# Designing a minibinder for a MYND-type domain-containing protein

Target, a MYND-type domain-containing protein from Mesangiospermae: MLPVTNRVFYSAGVFTPARKRRRCVSSSVSPAPETNTGPGLLDSIPDDLVVSILCKLASTSRCPADFISVLMTCKRLKSLATCPYVLSRLSRKAIAIKALNWSESAHRFLKRCADAGSLDACYTLGMIRFYCLQNRGNGASLMAKAAINSHAPALYSLAVIQFNGSGGSKNDKDLRAGVALCARAAFLGHVDALRELGHCLQDGYGVPRNISEGRRFLVQANARELAAVLSSGIEARSWLTLSQPQTHGCPLLSDFGCNVPAPETHPANRFLADWFALRGGDSPGDGLRLCSHGGCGRPEIRKNEFRRGSVCGVVNYCSRACQALDWKLRHKMACAPADQGAAGDGEGNVQIEGNVNGDNVPVVPMS

Starting binder: SYKKIAKAMIKLLKAVREHRKENGEDSPASEKKIKKIIKKIKKLAEEGRSREDWIVVFKELMALVGKEFDDLDEIIEKILK

The predicted pose of the binder on its target:
Amino acid sequence: MLPVTNRVFYSAGVFTPARKRRRCVSSSVSPAPETNTGPGLLDSIPDDLVVSILCKLASTSRCPADFISVLMTCKRLKSLATCPYVLSRLSRKAIAIKALNWSESAHRFLKRCADAGSLDACYTLGMIRFYCLQNRGNGASLMAKAAINSHAPALYSLAVIQFNGSGGSKNDKDLRAGVALCARAAFLGHVDALRELGHCLQDGYGVPRNISEGRRFLVQANARELAAVLSSGIEARSWLTLSQPQTHGCPLLSDFGCNVPAPETHPANRFLADWFALRGGDSPGDGLRLCSHGGCGRPEIRKNEFRRGSVCGVVNYCSRACQALDWKLRHKMACAPADQGAAGDGEGNVQIEGNVNGDNVPVVPMS
Amino acid sequence: SYKKIAKAMIKLLKAVREHRKENGEDSPASEKKIKKIIKKIKKLAEEGRSREDWIVVFKELMALVGKEFDDLDEIIEKILK
């Protein structure tokens, strides 16, 4: 039995006796029955009431282990908790499986959630299958299912795929489809989509150039980012005690020398970033590169698929939004001309960096 | 302290001001509204006011920013044509 298949997820989240969460759940509340073992007090509670309780547990779970531990208590609870009605109500955090805990069991669990109609599970599994498991057709289909149901992160990720022609050749880029998907995600208030559409408009990328309307979208993106920071009570209380943002800081506040955490990134992007970090750090293999924005996690699917975003030649980005974010957060101070103007950069496309909050970001010229 | 957030809010308001000027939509009335919100932000920062007070002023900011996008559906339709 390979560890990757992988009872580690269940062991780490459910059966590790020293784990704080598992012991809390199993020992104090519901050894199906510890206080009720003989008489079947749980057996006397109607299924519809148990399902109602499980829906509340599902919607308030803080991590996958909070919910999965219920699946390991007894067959009745497992059966009731895995019905589509309960699974579709799982919180985003309850399906946020960490890359370290990835296993065949984790894969099947996400699939059951997606089959039950969870759009976040469709998107998350779609991203994992597309970018991490090389199952691109199925991954794209899952993201499309979420996108048809107005799931904004799925709409945006499909836009990124269209902009890059991911999973196909350079000729499979569809900038107009990319803008359309991006605009739909932006209409739903997706911050990265608002930023991307703003830059597409300022550069005339897949849409007629309009600097003024592009600025309107960039203003909205920045305002929503700030609103998320202000509305987070946890982040407000923790600003003084946190010294290390998770994957990136808030780009708007970074312009003013603030090193406060950004709003939490989508768990799928965190999974991607951690997945590749666990497997050798900064390379998905075969000469492919990772998006240089640390909060993104997307790998190239085709060599030199991503645009080069600086004169230094060492950074590349899946999107204009990621380029703008990385420039503001990190790369502006580190960028320097490189002696490698390598003939092996492949694609030969020249990318012109659009305006970000009034700044232009250099793009490496390519033949 | 909310000094850094105050600076970010003021920068956002200045971006709205610049946008209105570029589109010929600036006016004494619109400038007065922007200046009033900036003054409130500076006062809150000087007084060390609570998160709740900051949220109130930020809602005024968001109402102003929201007006810049009250035709978002029309803009998106125009882009798609």

Every structure and binding effect described here is a computational prediction, not a measurement.

## Step 1

Does L72E hurt the starting binder's binding?

Prediction: No, binding is essentially unchanged. Leu72, in binder helix 4, rests against target Phe187 and Phe217. Glutamate keeps Phe187 and trades Phe217 for a salt bridge to target Arg184. The binder shifts, and its Asp71 loses a salt bridge to target Arg216, so gains and losses may cancel. The starting design remains the baseline.

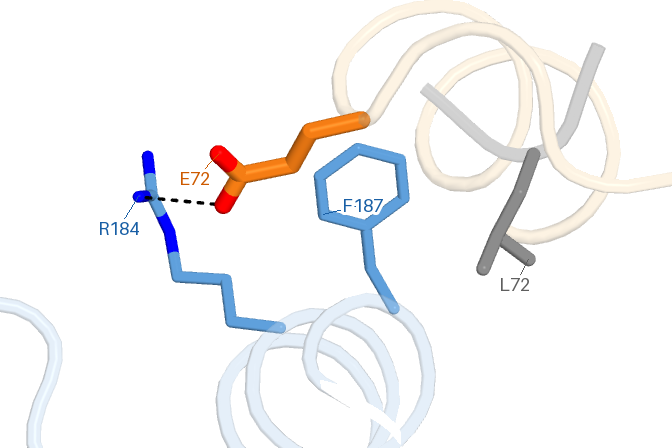
L72E beside target Arg184 and Phe187, with the old binder overlaid on the new pose (old side chain gray, new orange, target residues blue). Throughout, dashed lines are the polar contacts of just the one model drawn; a bond that most other predictions lack is treated as absent in the text.

## Step 2

Consider L12V. Does it raise, lower, or preserve binding?

Prediction: Lowers it. Leu12, in binder helix 1, touches target Val219 and Ala223. The variant has no reliable placement, but the shorter valine plausibly cannot reach this nonpolar patch. The baseline stands.

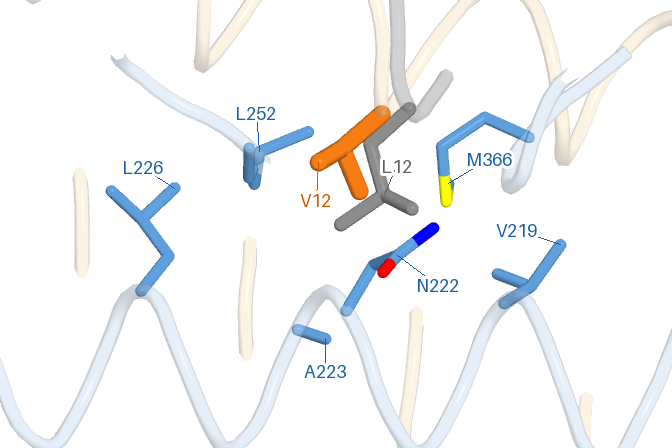
L12V with target Val219, Ala223 and neighbors.

## Step 3

Would I5E+F69R+L72Q+D73E make the binder better or worse?

Prediction: Worse, with no dependable model of the complex. In the baseline, Ile5 meets target Leu230 and Trp239, Phe69 meets target Arg216, Phe217 and Gln220, and Leu72 and Asp73 touch target Phe187. Making three hydrophobic side chains polar probably costs nonpolar contact, though no single substitution can be blamed. None is kept.

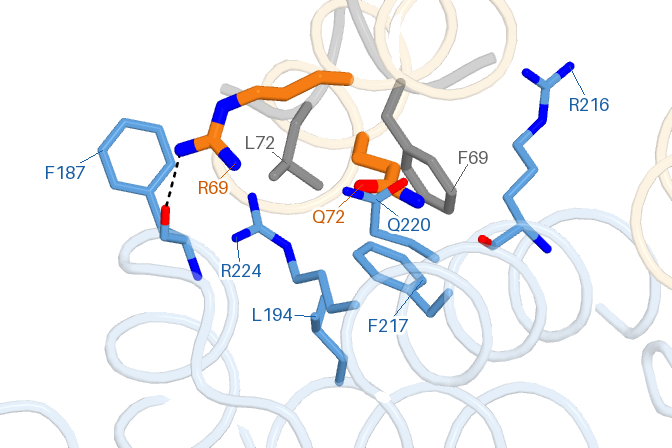
L72Q and F69R near target Phe187, Arg216 and Phe217.

## Step 4

Does F58D+E68V+D71E+I75R improve recognition of the target?

Prediction: No, recognition worsens greatly, and the binder's position is uncertain. Charges replace binder Phe58, which lies on target Leu226, Ala227 and Leu230, and binder Ile75, which lies on target Phe217. Burying them could be costly. The other two substitutions alter a binder loop that holds target Arg216. The baseline stays.

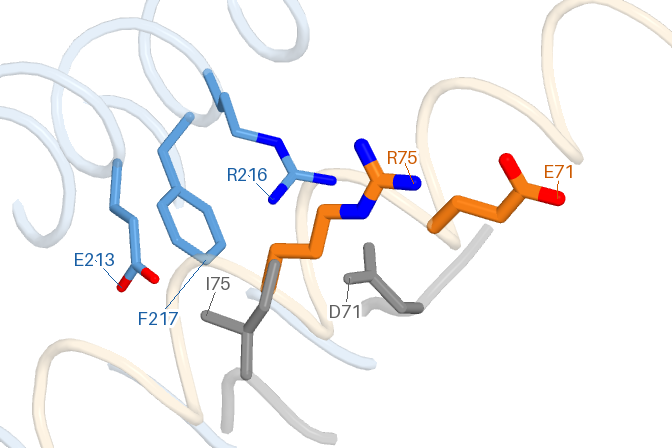
I75R and D71E, overlaid on the earlier pose, with target Glu213, Arg216 and Phe217.

## Step 5

With H19T, is binding tightened or loosened?

Prediction: Seemingly neither. His19, in binder helix 1, touches target Ser212 and Arg216, whereas threonine reaches only Arg216. The Ser212 contact appears dispensable in this design. The baseline keeps histidine.

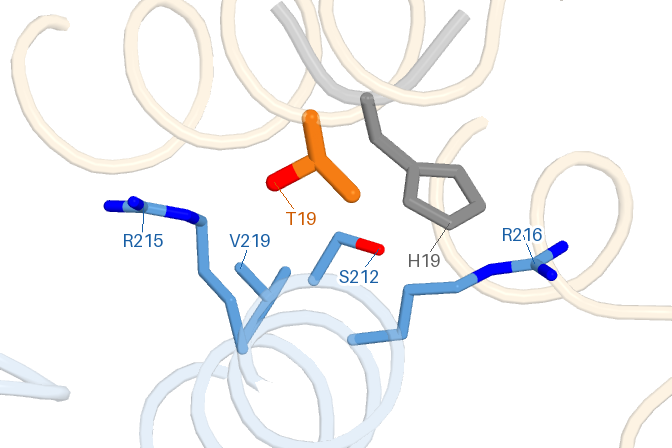
H19T near target Ser212 and Arg216.

## Step 6

Categorise S1N+N23T+F58S+L72E: affinity-enhancing, affinity-reducing, or affinity-neutral.

Prediction: Strongly affinity-enhancing. Binder position 1 has no stable contact before or after, and Thr23 gives up the hydrogen bond Asn23 made to target Ser212. Ser58, in helix 3, retains only target Ala227, while Glu72 again pairs with target Arg184. The binder shifts, bringing its Trp54 and Ile55 onto target Leu230 and its Glu25 into a salt bridge with target Arg216.

Removing the bulky phenylalanine may let helix 3 settle differently, but that substitution is not isolated. L72E was neutral alone, so the gain seems to need at least one of the others. All four enter the baseline.

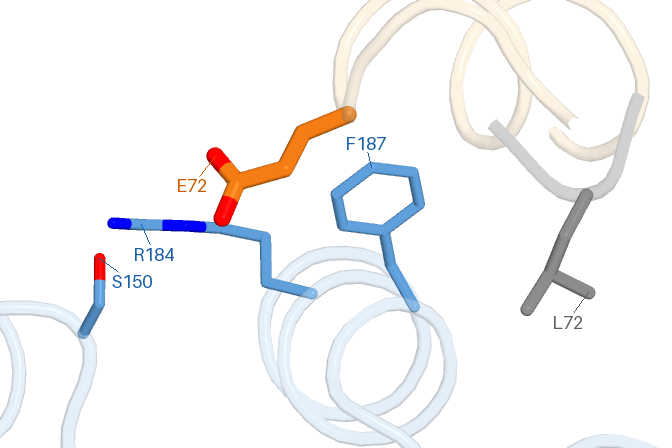
L72E with target Arg184 and Phe187, the old binder overlaid on the new pose.

## Step 7

Does N1S+Y2Q+L12I+K67A hurt binding?

Prediction: Yes, it does. Binder Tyr2 loses target Leu230 on becoming glutamine. Ile12 keeps target Asn222 and Ala223 and meets Leu252, but lacks leucine's contacts with Val219 and Phe256. Binder positions 1 and 67 make only marginal contact. Since binder Trp54 also leaves target Leu230, poorer hydrophobic packing is a likely cause. The baseline is retained.

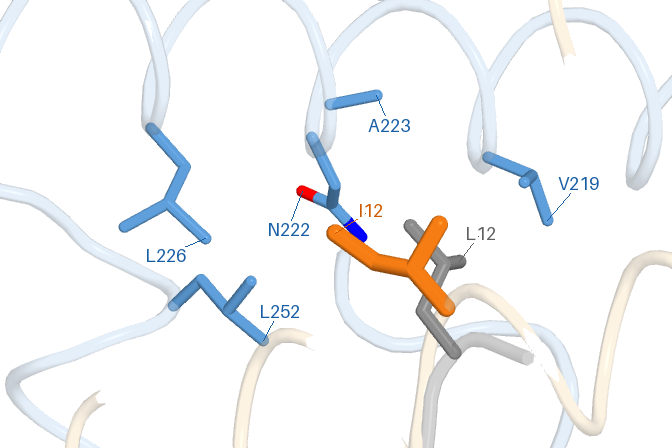
L12I near target Val219, Ala223 and Leu252, the old binder overlaid on the new pose.

## Step 8

Consider E25Q+W54A+L61I+K67Y. Does it raise, lower, or preserve binding?

Prediction: Preserves it. Binder Gln25 cannot keep the salt bridge to target Arg216, and Ala54 only grazes target Leu230. Binder positions 61 and 67 skim the target before and after. The contacts do not explain why these losses are tolerated, but neither Glu25 nor Trp54 looks essential. The baseline is unchanged.

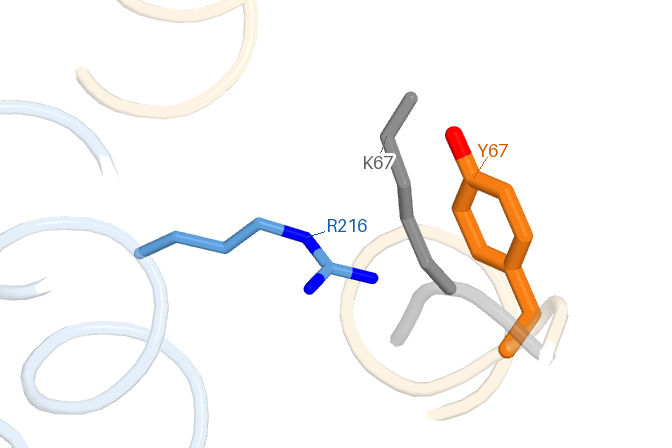
K67Y beside target Arg216.

## Step 9

Hypothetically, would D73N make the binder worse or better?

Prediction: Better. In the baseline, position 73 of binder helix 4 has no lasting contact with the target, and asparagine adds none. Binder Leu80 even loses some packing against target Arg176. Removing a negative charge from this acidic stretch might help indirectly, but the contacts offer no explanation. D73N joins the baseline.

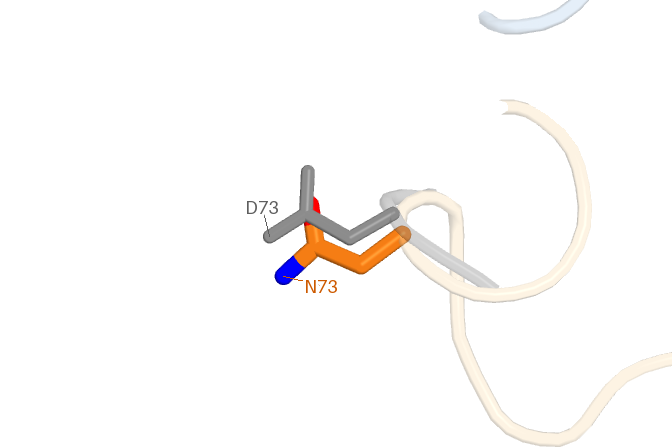
D73N, with no target residue close enough to draw.

## Step 10

Does R51N+M62I+E68L+I75A confer improved recognition?

Prediction: No, recognition is much worse. Binder Arg51 hydrogen-bonds to the backbone of target Leu230, a link the shorter asparagine loses. Ile62 keeps target Ala227 but not Arg224, Leu68 forfeits the salt bridge to target Arg216, and Ala75 no longer covers target Ala183 and Phe187. The binder shifts, and new helix 4 contacts apparently cannot compensate. The set is dropped.

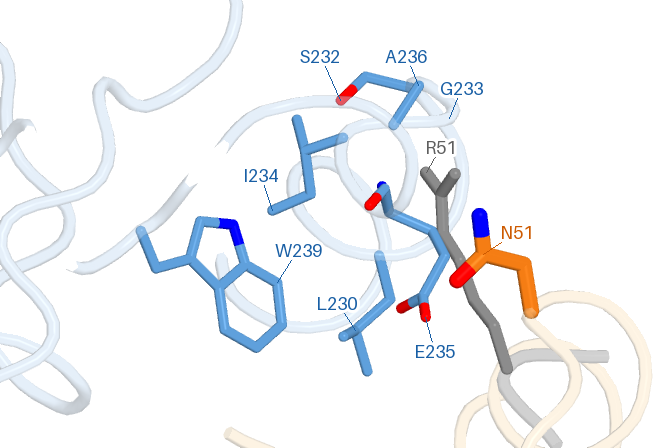
R51N near target Leu230 and Gly233.

## Step 11

With K4L+K11Q+A15Y+E72L, is binding tightened or loosened?

Prediction: Greatly loosened, by the look of it. Binder Leu4 keeps target Cys258 but loses Phe256, and the larger Tyr15 still only brushes target Val219. Gln11 and Leu72 give up salt bridges to target Asp255 and Arg184, respectively, and binder His19 lets go of target Ser212. These losses may add up, as the exchange at position 72 alone was neutral in the starting design. The baseline holds.

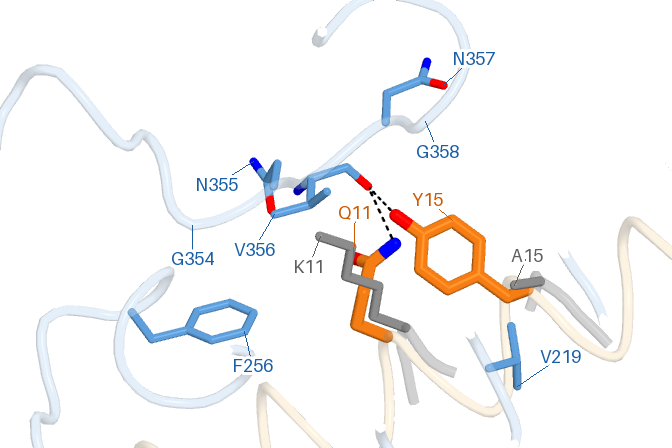
K11Q and A15Y near target Val219 and Phe256.

## Step 12

Is I5L+E25Q+E68Q+L80M affinity-enhancing, affinity-reducing, or affinity-neutral?

Prediction: Strongly affinity-reducing, with no trustworthy bound arrangement. Binder Glu25 and Glu68 both pair with target Arg216. E25Q was tolerated in step 8, but neutralizing both may be too much. The other substitutions reshape binder Ile5, on target Trp239, and binder Leu80, on target Val179 and Ala180, so the cause is unresolved. Nothing carries forward.

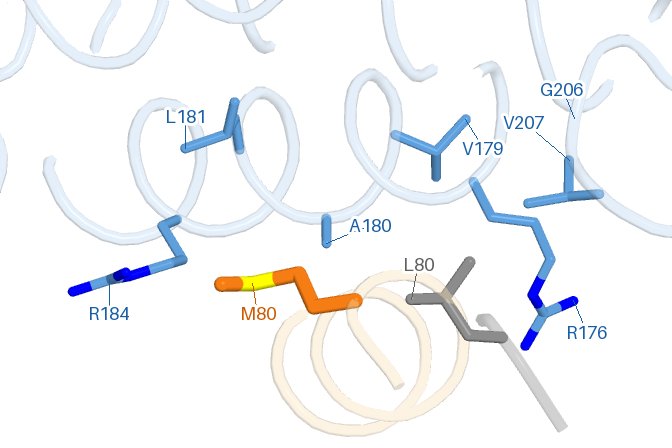
L80M, overlaid on the earlier pose, near target Arg176, Val179 and Ala180.

## Step 13

Does L12Q+H19R+G66E+L80R hurt binding?

Prediction: Yes, badly. Binder Gln12 hydrogen-bonds to target Asn222 but abandons Val219, Ala223 and Leu252. Arg19 trades histidine's hydrogen bonds for a salt bridge to target Glu213 and sits close to target Arg216. Arg80 leaves target Val179 and Ala180 and lies near Arg176. Lost packing and like-charge repulsion probably outweigh the gains, including a salt bridge from binder Glu66 to target Arg224. The baseline stays.

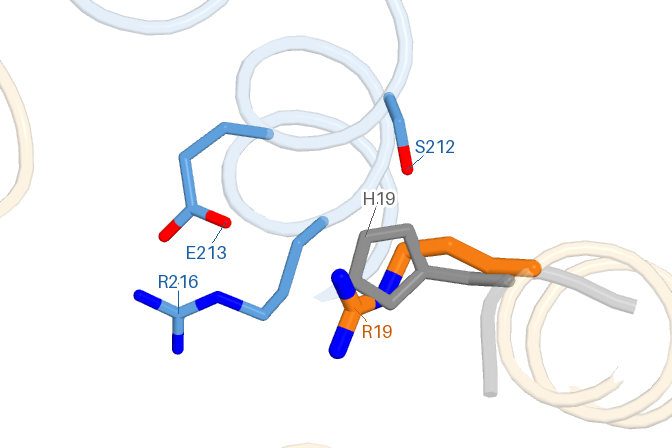
H19R with target Ser212, Glu213 and Arg216.

## Step 14

Consider K11N+H19E+S58F+V65R. Does it raise, lower, or preserve binding?

Prediction: Lowers it sharply, leaving no credible docking position. The set removes the charge that pairs binder Lys11 with target Asp255 and replaces His19, which hydrogen-bonds to target Ser212 and Arg216. It also restores bulk at position 58, over target Ala227, and puts arginine where Val65 nestles against target Val219 and Gln220. Crowding and lost polar contacts could both contribute. The set is not adopted.

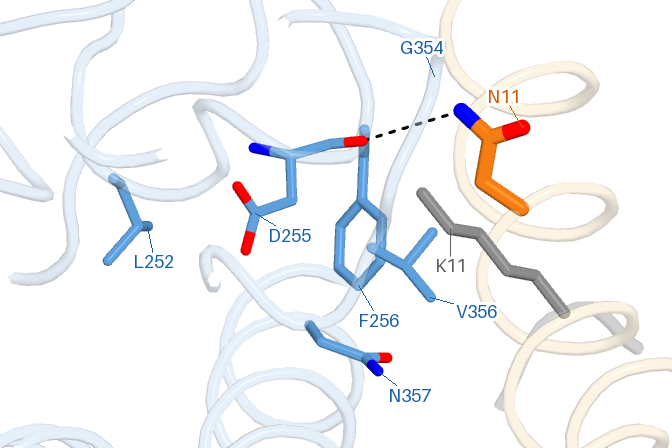
K11N near target Asp255 and Phe256.

## What the target wants

The best design is the baseline from step 9, carrying S1N+N23T+F58S+L72E+D73N, and is predicted to bind far better than the start.

Final binder: NYKKIAKAMIKLLKAVREHRKETGEDSPASEKKIKKIIKKIKKLAEEGRSREDWIVVSKELMALVGKEFDDENEIIEKILK

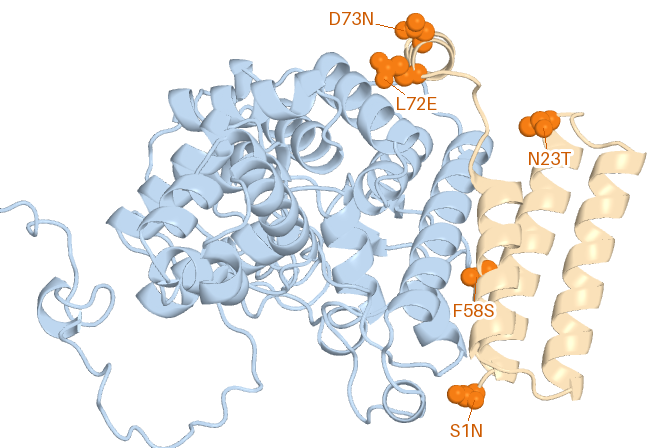
The final complex, with the target pale blue, the binder pale orange and the substituted side chains as orange spheres.

The predictions favor hydrophobic side chains along three binder helices. Leu12 on target Val219 and Ala223 has the clearest support, since even valine does worse. Ile5, Met62, Val65, Ile75 and Leu80 also provide packing, though they change only in combinations.

Around them, the models favor complementary polar groups: binder Lys11 for target Asp255, Glu68 for Arg216, Glu72 for Arg184, and Arg51 for the Leu230 backbone. The best design also has a small serine at binder position 58 and a neutral asparagine at 73, with only the latter's benefit isolated.

The predictions argue against shortening binder Leu12 and, more tentatively, against putting charges on nonpolar patches, placing arginine beside target Arg176 or Arg216, or removing several salt bridges at once.